# Fitting a minibinder to a Clostridium helix-turn-helix protein

A tryptophan, the only one in the binding site, sits among phenylalanines, tyrosines and scattered acidic side chains on an HTH cro/C1-type domain-containing protein from Clostridium. That protein is our target, and the binder is a helical miniprotein of 71 residues. All structures and binding outcomes here come from computer prediction, not from measurement.

Target sequence: MNDLECSEFCKIIKCMKKTLWLWEFDRIIPHPNSIKKICDNFNVKLEYFDYYYKWYFSDYEKAFLKWKNKNNFSYEECALILNTYASTLSSFVHKKYKPSYEFYMKLKENGIIQN

Starting binder: MGRMRIALLYIQIALKVAKALGSSKPNVSDSQIEFAEELAEKGIEEATEEIDNMSPEEVKRRYEEFKRRNQ

Computed backbone of the complex, before any changes:
């Protein structure tokens, strides 16, 4: 194996050792910024790890808004369907927070996000 | 999640393949990742040792065979 490439990979893994340990044992998914760093370093597609990461770095609110508008739902109706709060959806659309994996799964399970 | 750590190890094997094929950058292709996954079917440690013991010419021959099988 080439020492340079092995050393670079080992540096990334070693620098992320605590994070990888938390991912494995605490069932916490990796933060999208960590995955993006890995993908950028190795020219790997974000969706190789999970489509959530590709979606997270996209205009992620568009699929929800398209679904909401197609069905002519209010924010309160969307919140009931998604088992969440209208304020959470409003904050999501206005990019007050970055979306969690749990929220992504709510959208996916309701067919709002395909893939 | 063990899946994430395993994915990183597959990328490591793919980097070894890319290096053997003459790549000067730490970049991998989708085909090289898929080949790494096939090599690691028996185990990641076993695949790592196997690729480490191959000549660049042998890696290239097996990689090209892999690509033909999976067209």
């Amino acid at each position: 194996m080439n020492d340079l490439e092995c050393s670079e990979f080992c540096k990334i893994i070693k620098c992320m050792k605590k994070t990888l340990w938390l991912w494995e044992f605490d069932r916490i998914i990796p933060h999208p910024n960590s995955i993006k760093k890995i993908c950028d370093n190795f020219n790997v597609k974000l969706e190789y790890f999970d489509y959530y990461y590709k979606w997270y770095f996209s205009d992620y609110e568009k699929a929800f808004l398209k679904w909401k508008n197609k069905n002519n739902f209010s924010y309160e109706e969307c919140a009931l369907i998604l088992n969440t709060y209208a304020s959470t959806l409003s904050s999501f659309v206005h990019k007050k927070y970055k979306p969690s994996y749990e929220f992504y799964m709510k959208l996916k399970e309701n067919g709002i996000i395909q893939n | 999640m063990g899946r994430m750590r395993i994915a990183l190890l597959y990328i490591q094997i793919a980097l070894k393949v890319a290096k053997a094929l003459g790549s000067s950058k730490p970049n991998v292709s989708d085909s090289q990742i898929e080949f790494a996954e096939e090599l690691a079917e028996k185990g990641i440690e076993e695949a790592t040792e196997e690729i480490d013991n191959m000549s660049p010419e042998e890696v290239k021959r097996r990689y090209e065979e892999f690509k033909r099988r999976n067209q």

The binder's first helix supplies most of the initial interface. Its Met4 lies against the target's Trp23, while its Ala7, Leu8, Ile11 and Leu15 cover a hydrophobic surface that includes the target's Phe9, Phe42 and Phe49. Each trial makes replacements in the baseline, meaning the best binder so far.

## Trial 1: Leu8Val + Leu15Lys + Val28Ala + Ile33Thr

Q: What happens when four hydrophobic side chains become smaller or more polar?

A: Predicted affinity is much lower, and the variant has no reliable pose. In the baseline, Leu8 meets the target's Leu20, Ile38 and Phe49, Leu15 its Phe9 and Phe42, and Ile33 its Val44 and Tyr48. Val28 forms a backbone hydrogen bond with target Phe42. Lost hydrophobic coverage is a plausible cause, though no single replacement can be blamed.

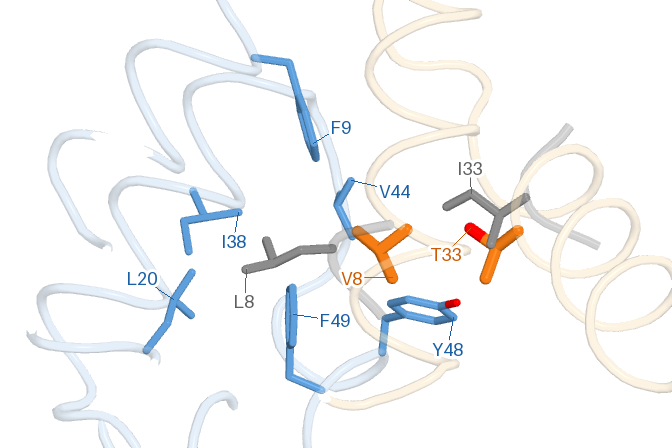
Leu8Val and Ile33Thr, overlaid on the baseline pose near target Leu20, Tyr48 and Phe49, with old side chains gray, new ones orange and target residues blue. Dashes in these pictures mark polar contacts in a single prediction; the text goes by what most predictions agree on, which may be fewer bonds.

## Trial 2: Arg5Gln + Leu15Lys + Pro26Ile + Asn27Gln

Q: How do two replacements in the first helix and two in the following loop fare?

A: Again predicted affinity is far lower, with no dependable pose. Arg5 and Pro26 only graze the target in the baseline, while Asn27 rests against target Asn43. Leu15Lys, shared with the previous trial, is a suspect because it puts charge where leucine covers aromatic rings, but it is never tested alone.

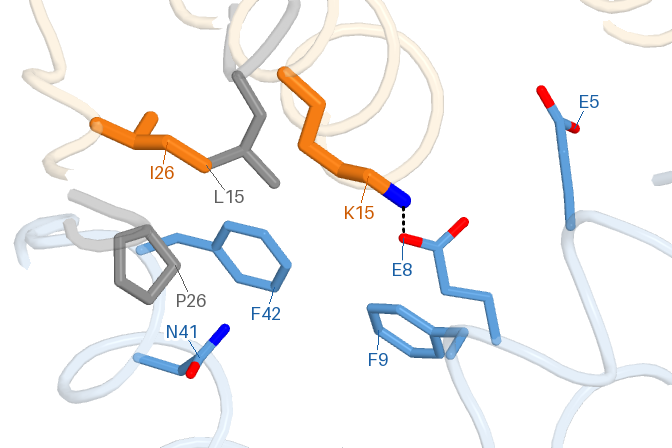
Leu15Lys and Pro26Ile near target Glu8, Phe9 and Phe42.

## Trial 3: Leu8Met

Q: What does methionine do in place of leucine at position 8?

A: Predicted affinity falls steeply, and no convincing pose emerges. Both side chains are hydrophobic, but branched leucine may fit target Leu20, Ile38 and Phe49 better than flexible methionine in this version of the binder.

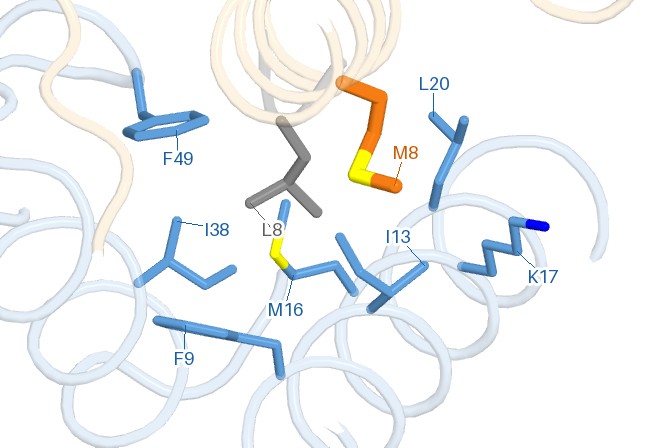
Leu8Met among target Phe9, Leu20, Ile38 and Phe49.

## Trial 4: Arg3Gly + Ala7Thr + Pro26Leu

Q: What follows from removing one side chain and enlarging two?

A: Predicted affinity is much lower, and the binder's placement is uncertain. Baseline Arg3 hydrogen bonds to the backbone of target Phe49, which glycine has no side chain to do. Threonine adds bulk where Ala7 nestles against target Tyr48 and Phe49, and leucine relaxes the loop constraint of Pro26. Any of these could contribute.

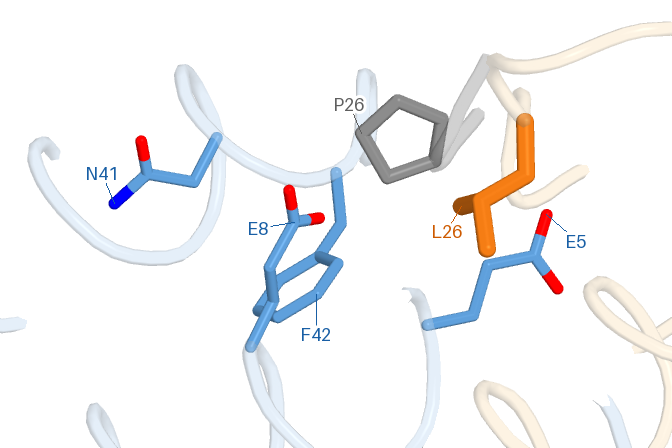
Pro26Leu, overlaid on the baseline pose near target Glu8, Asn41 and Phe42.

## Trial 5: Asp52Asn

Q: Does neutralizing an aspartate in the third helix matter?

A: Predicted affinity drops sharply, leaving no trustworthy pose. Asp52 only brushes target Met1, so the contacts do not explain this result.

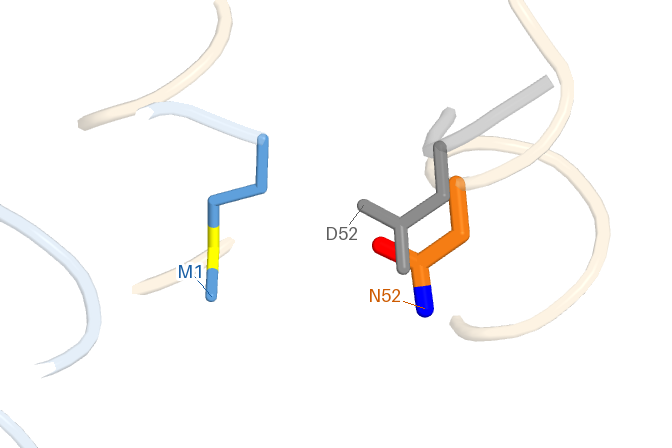
Asp52Asn, overlaid on the baseline pose beside target Met1.

## Trial 6: Leu8Phe + Ile11Leu + Asp30Glu

Q: How does the interface respond to an added ring, an isomer and a longer acid?

A: Predicted affinity is far lower, without a settled pose. Besides altering Leu8, these replacements reshape Ile11, which contacts target Phe42, Val44, Tyr48 and Phe49, and lengthen Asp30, the salt-bridge partner of target Lys45. Hydrophobicity and charge are retained, so shape may be the problem.

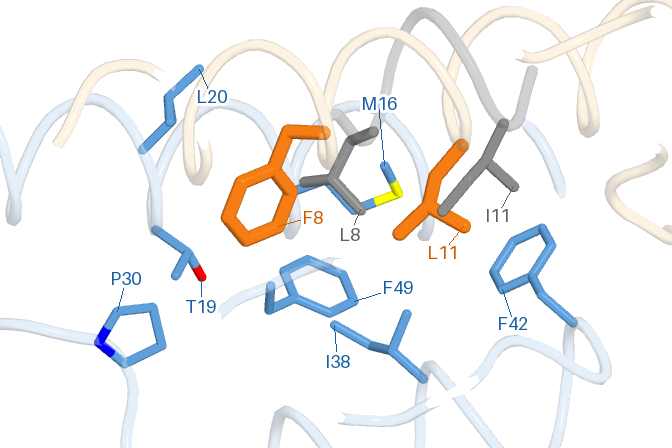
Leu8Phe and Ile11Leu near target Leu20, Ile38, Phe42 and Phe49.

## Trial 7: Ile6Leu + Asn27Thr

Q: What comes of pairing a helix isomer with a loop threonine?

A: Predicted affinity is higher, and this becomes the baseline. Neither residue at position 6 makes a lasting target contact. Thr27 keeps the contact Asn27 has with target Asn43 and adds target Phe42, a ring that may suit threonine's methyl group. That makes Thr27 the likelier contributor, although the pair is not separated.

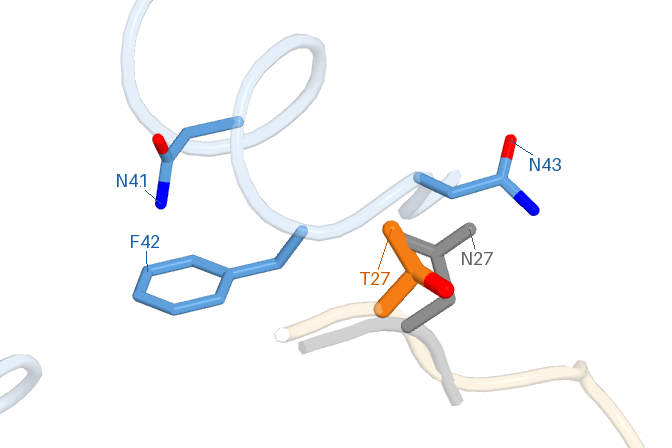
Asn27Thr beside target Asn41, Phe42 and Asn43.

## Trial 8: Tyr10Val + Glu37Val + Asp52Leu

Q: What if three polar side chains become aliphatic?

A: Predicted affinity is much lower, and no reliable pose is found. Baseline Glu37 hydrogen bonds to target Tyr48, which valine's side chain cannot do. Tyr10 only skims that tyrosine, and Asp52 has no steady partner. The missing bond could matter, but so could Asp52, whose replacement alone is costly in trial 5.

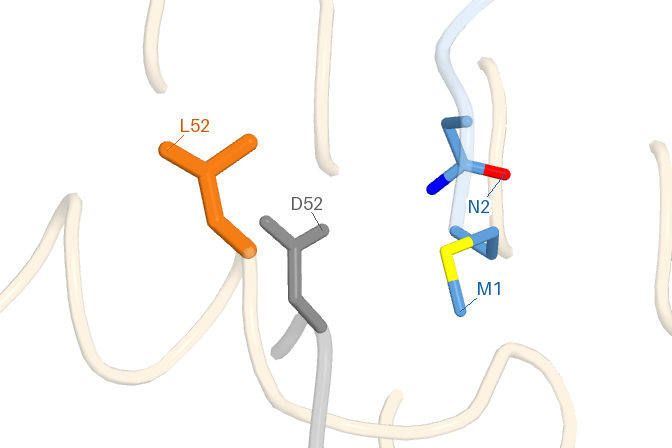
Asp52Leu, overlaid on the baseline pose near target Met1 and Asn2.

## Trial 9: Arg3Lys

Q: How does lysine compare with arginine at position 3?

A: Predicted affinity is essentially unchanged, so the baseline keeps Arg3. The arginine now forms a salt bridge with target Asp50, and lysine makes the same bridge. Either positive group seems to serve.

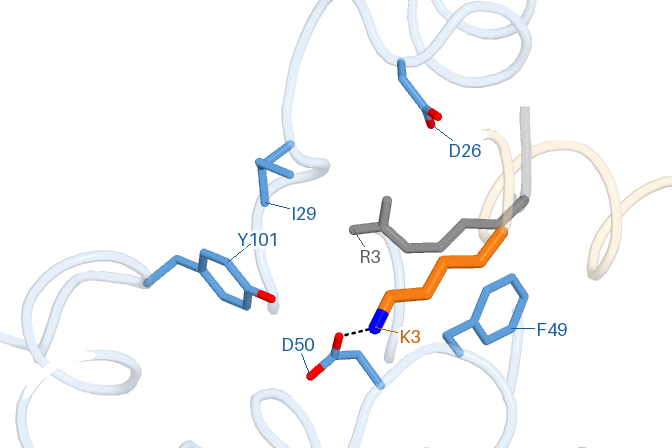
Arg3Lys near target Asp26, Phe49 and Asp50.

## Trial 10: Arg3Lys + Tyr10Asp

Q: What happens when that lysine is joined by an aspartate at position 10?

A: Predicted affinity is far lower, with no credible pose. Since Arg3Lys alone is neutral, Tyr10Asp appears responsible in this setting. Tyr10's faint contact with target Tyr48 does little to explain such a loss.

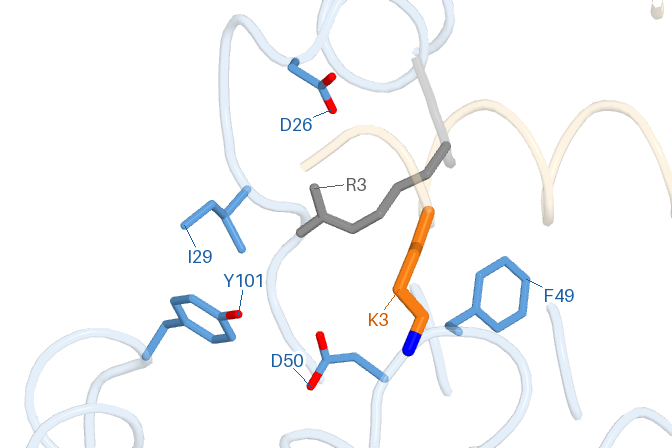
Arg3Lys in the trial 10 variant, near target Phe49 and Asp50.

## Trial 11: Arg3Lys + Leu8Met + Tyr10Asp + Leu15Met

Q: How does the same pair fare alongside two methionines?

A: Predicted affinity is higher, and all four replacements enter the baseline. The binder shifts on the target. Leu8 had come to lie against target Phe9, Trp23, Ile38 and Phe49, whereas Met8 meets target Met1, Phe9, Leu20 and Glu24. Met15 keeps leucine's contact with target Phe42 and trades Phe9 for Glu5 and Glu8. Asp10 hydrogen bonds to target Tyr48, while Lys3 gives up the bridge to target Asp50.

Elsewhere, the binder's own Met1 settles against target Asp50, Tyr53 and Tyr101, and Ile11 leaves target Val44 and Tyr48. Leu8Met and Tyr10Asp are each costly in earlier settings, so the new pose may be what accommodates them. The methionines together reverse trial 10's result, but neither can be credited alone.

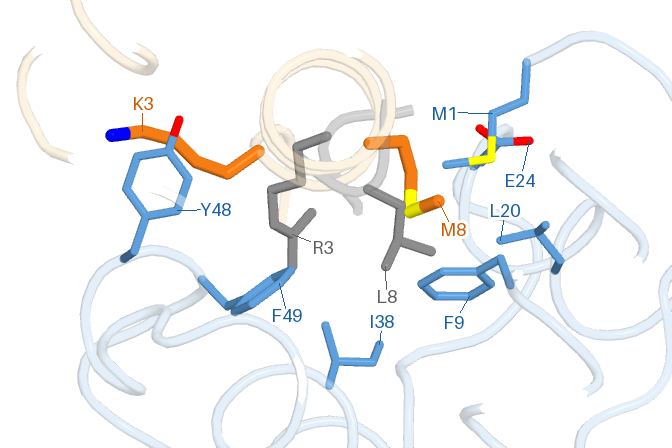
Leu8Met and Arg3Lys near target Phe9, Leu20, Glu24 and Phe49.

## Trial 12: Met15Gly

Q: What is the effect of removing the side chain at position 15?

A: Predicted affinity is much lower, and the pose becomes uncertain. Met15 lies across target Glu5, Glu8 and Phe42. Glycine cannot cover that surface and tends to destabilize helices, and both effects may contribute.

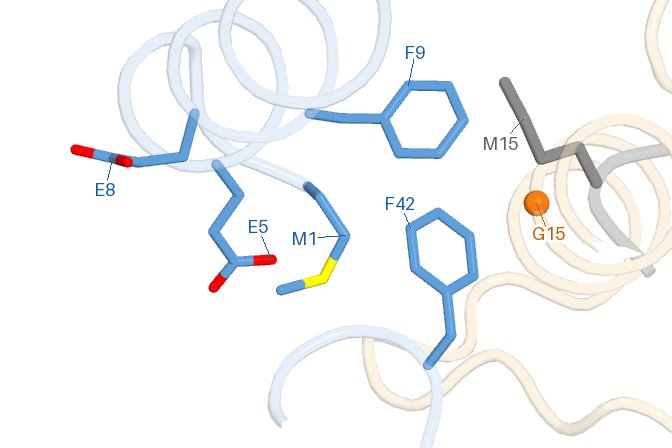
Met15Gly near target Glu5, Glu8 and Phe42.

## Trial 13: Ala7Leu + Asp10Ala

Q: What if position 7 grows while position 10 shrinks?

A: Predicted affinity is far lower, and the binder moves. Ala7 sits against target Tyr48 and Phe49, while Leu7 meets target Met16, Val44 and Phe49. Ala10 loses the hydrogen bond to target Tyr48, and binder Met1 leaves target Asp50, Tyr53 and Tyr101. A new salt bridge from binder Arg5 to target Glu24 evidently does not compensate. Crowding, the lost bond or both may drive the shift.

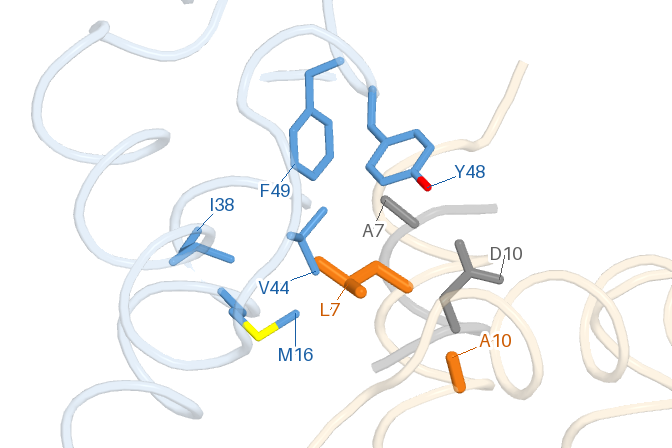
Ala7Leu and Asp10Ala near target Met16, Val44, Tyr48 and Phe49.

## Trial 14: Leu6Ile + Lys19Ile + Ile33Leu

Q: How do two isomer swaps and the removal of a charge play out?

A: Predicted affinity falls a long way, with no dependable pose. Leu6 and Ile33 only graze target Tyr48, but Lys19 forms a salt bridge with target Glu8. Isoleucine cannot preserve it, making this the most plausible cause, though it is not isolated.

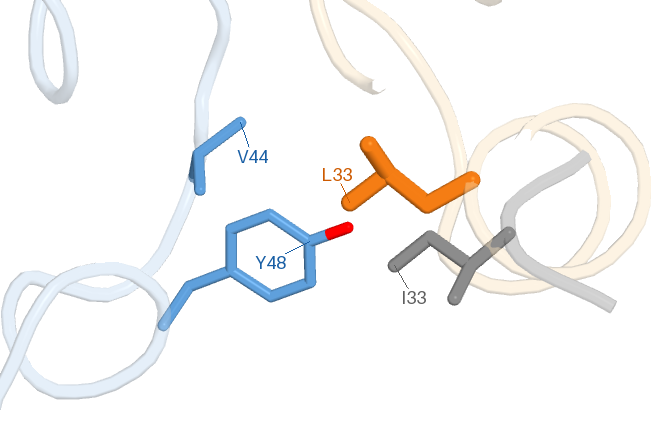
Ile33Leu near target Val44 and Tyr48.

## Trial 15: Met4Phe + Leu6Ile + Gln12Lys

Q: What do a ring at position 4, isoleucine at 6 and lysine at 12 do together?

A: Predicted affinity is higher, giving a new baseline. Phe4 retains methionine's contacts with target Trp23, Glu24 and Phe49 and adds Leu20, Pro30, Ile35 and Ile38. Position 6 stays peripheral. Lys12 loses glutamine's hydrogen bond to target Glu5 and only skims Glu5 and Cys6, though its charge may suit this acidic area. Binder Lys19 takes over from Lys16 in bridging to target Glu5. This trial cannot apportion the credit.

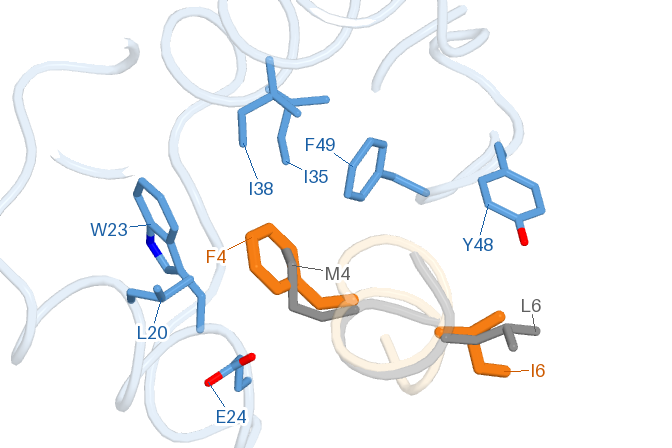
Met4Phe and Leu6Ile near target Leu20, Trp23, Tyr48 and Phe49.

## Trial 16: Lys12Met

Q: What happens when position 12 keeps a long chain but loses its charge?

A: Predicted affinity is much lower, and no convincing pose remains. Lys12's slight contacts do not account for this. Attraction to the target's acidic N-terminal region is one possibility, although neutral glutamine serves in earlier baselines.

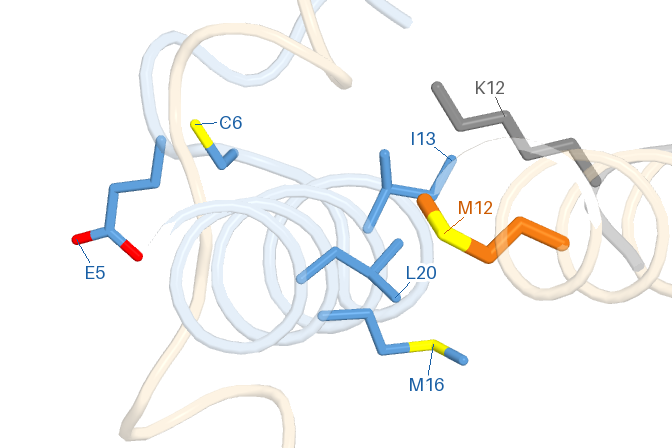
Lys12Met near target Glu5, Cys6 and Ile13.

## Trial 17: Phe4Met

Q: How does methionine compare with phenylalanine at position 4 now?

A: Predicted affinity is higher, and Met4 is carried forward. It keeps target Leu20, Trp23, Glu24, Ile38 and Phe49 while giving up Pro30 and Ile35. Broader contact is therefore not always better, and a flexible chain may simply fit more comfortably. The result also suggests that trial 15's gain comes from Leu6Ile, Gln12Lys or both.

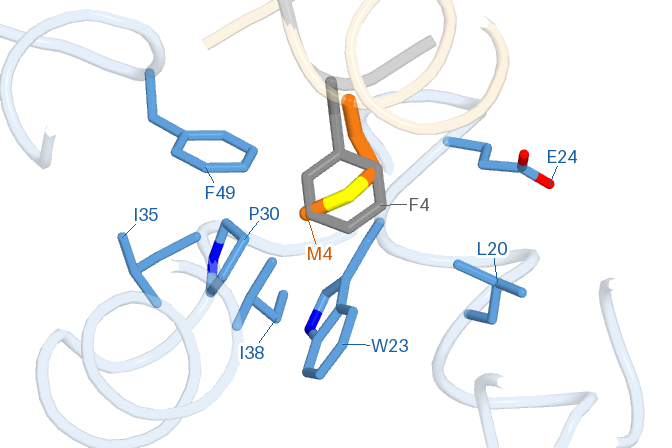
Phe4Met among target Leu20, Trp23, Pro30, Ile35 and Phe49.

## The final design

Trial 17 gives the best design overall, with a confidently modelled interface and much higher predicted affinity than the start. It carries Arg3Lys + Leu8Met + Tyr10Asp + Gln12Lys + Leu15Met + Asn27Thr.

Final binder: MGKMRIAMLDIKIAMKVAKALGSSKPTVSDSQIEFAEELAEKGIEEATEEIDNMSPEEVKRRYEEFKRRNQ

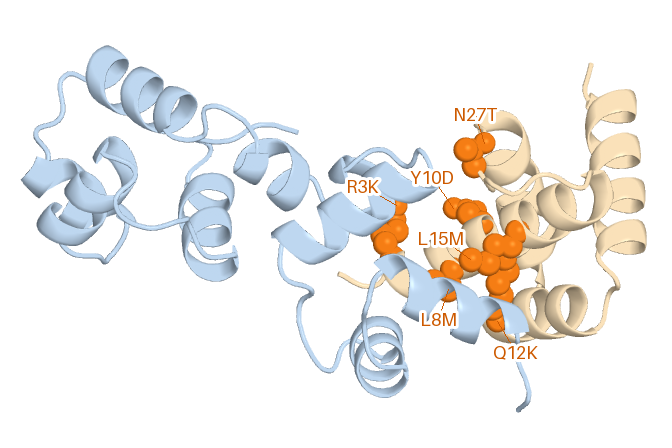
The final complex, with the target pale blue, the binder pale orange and side chains that differ from the start as orange spheres.

## What this target wants

The predictions favor a helix with a hydrophobic face. Binder Met4 sits by target Trp23 and Phe49, small Ala7 against target Tyr48 and Phe49, and Met8, Ile11 and Met15 along the surface formed by target Leu20, Phe9 and Phe42. Binder Met1 extends this face to target Tyr53 and Tyr101.

Around it, they favor matched polar groups: binder Asp10 hydrogen bonds to target Tyr48, while binder Lys12 and Lys19 form salt bridges with target Asp3 and Glu5, respectively. In the binder's loop, Thr27 rests on target Asn43, and Val28 bonds backbone to backbone with target Phe42. Met8 and Asp10 are favored only in combination with the other trial 11 replacements.

The predictions disfavor glycine at binder position 15, methionine at 12 and, less strongly, phenylalanine at 4. Replacing Asp52 also fares badly, even though it ends up near the like charge of target Asp3. On weaker evidence from combined replacements, avoid bulk at position 7, lysine at 15 and loss of the charge at 19.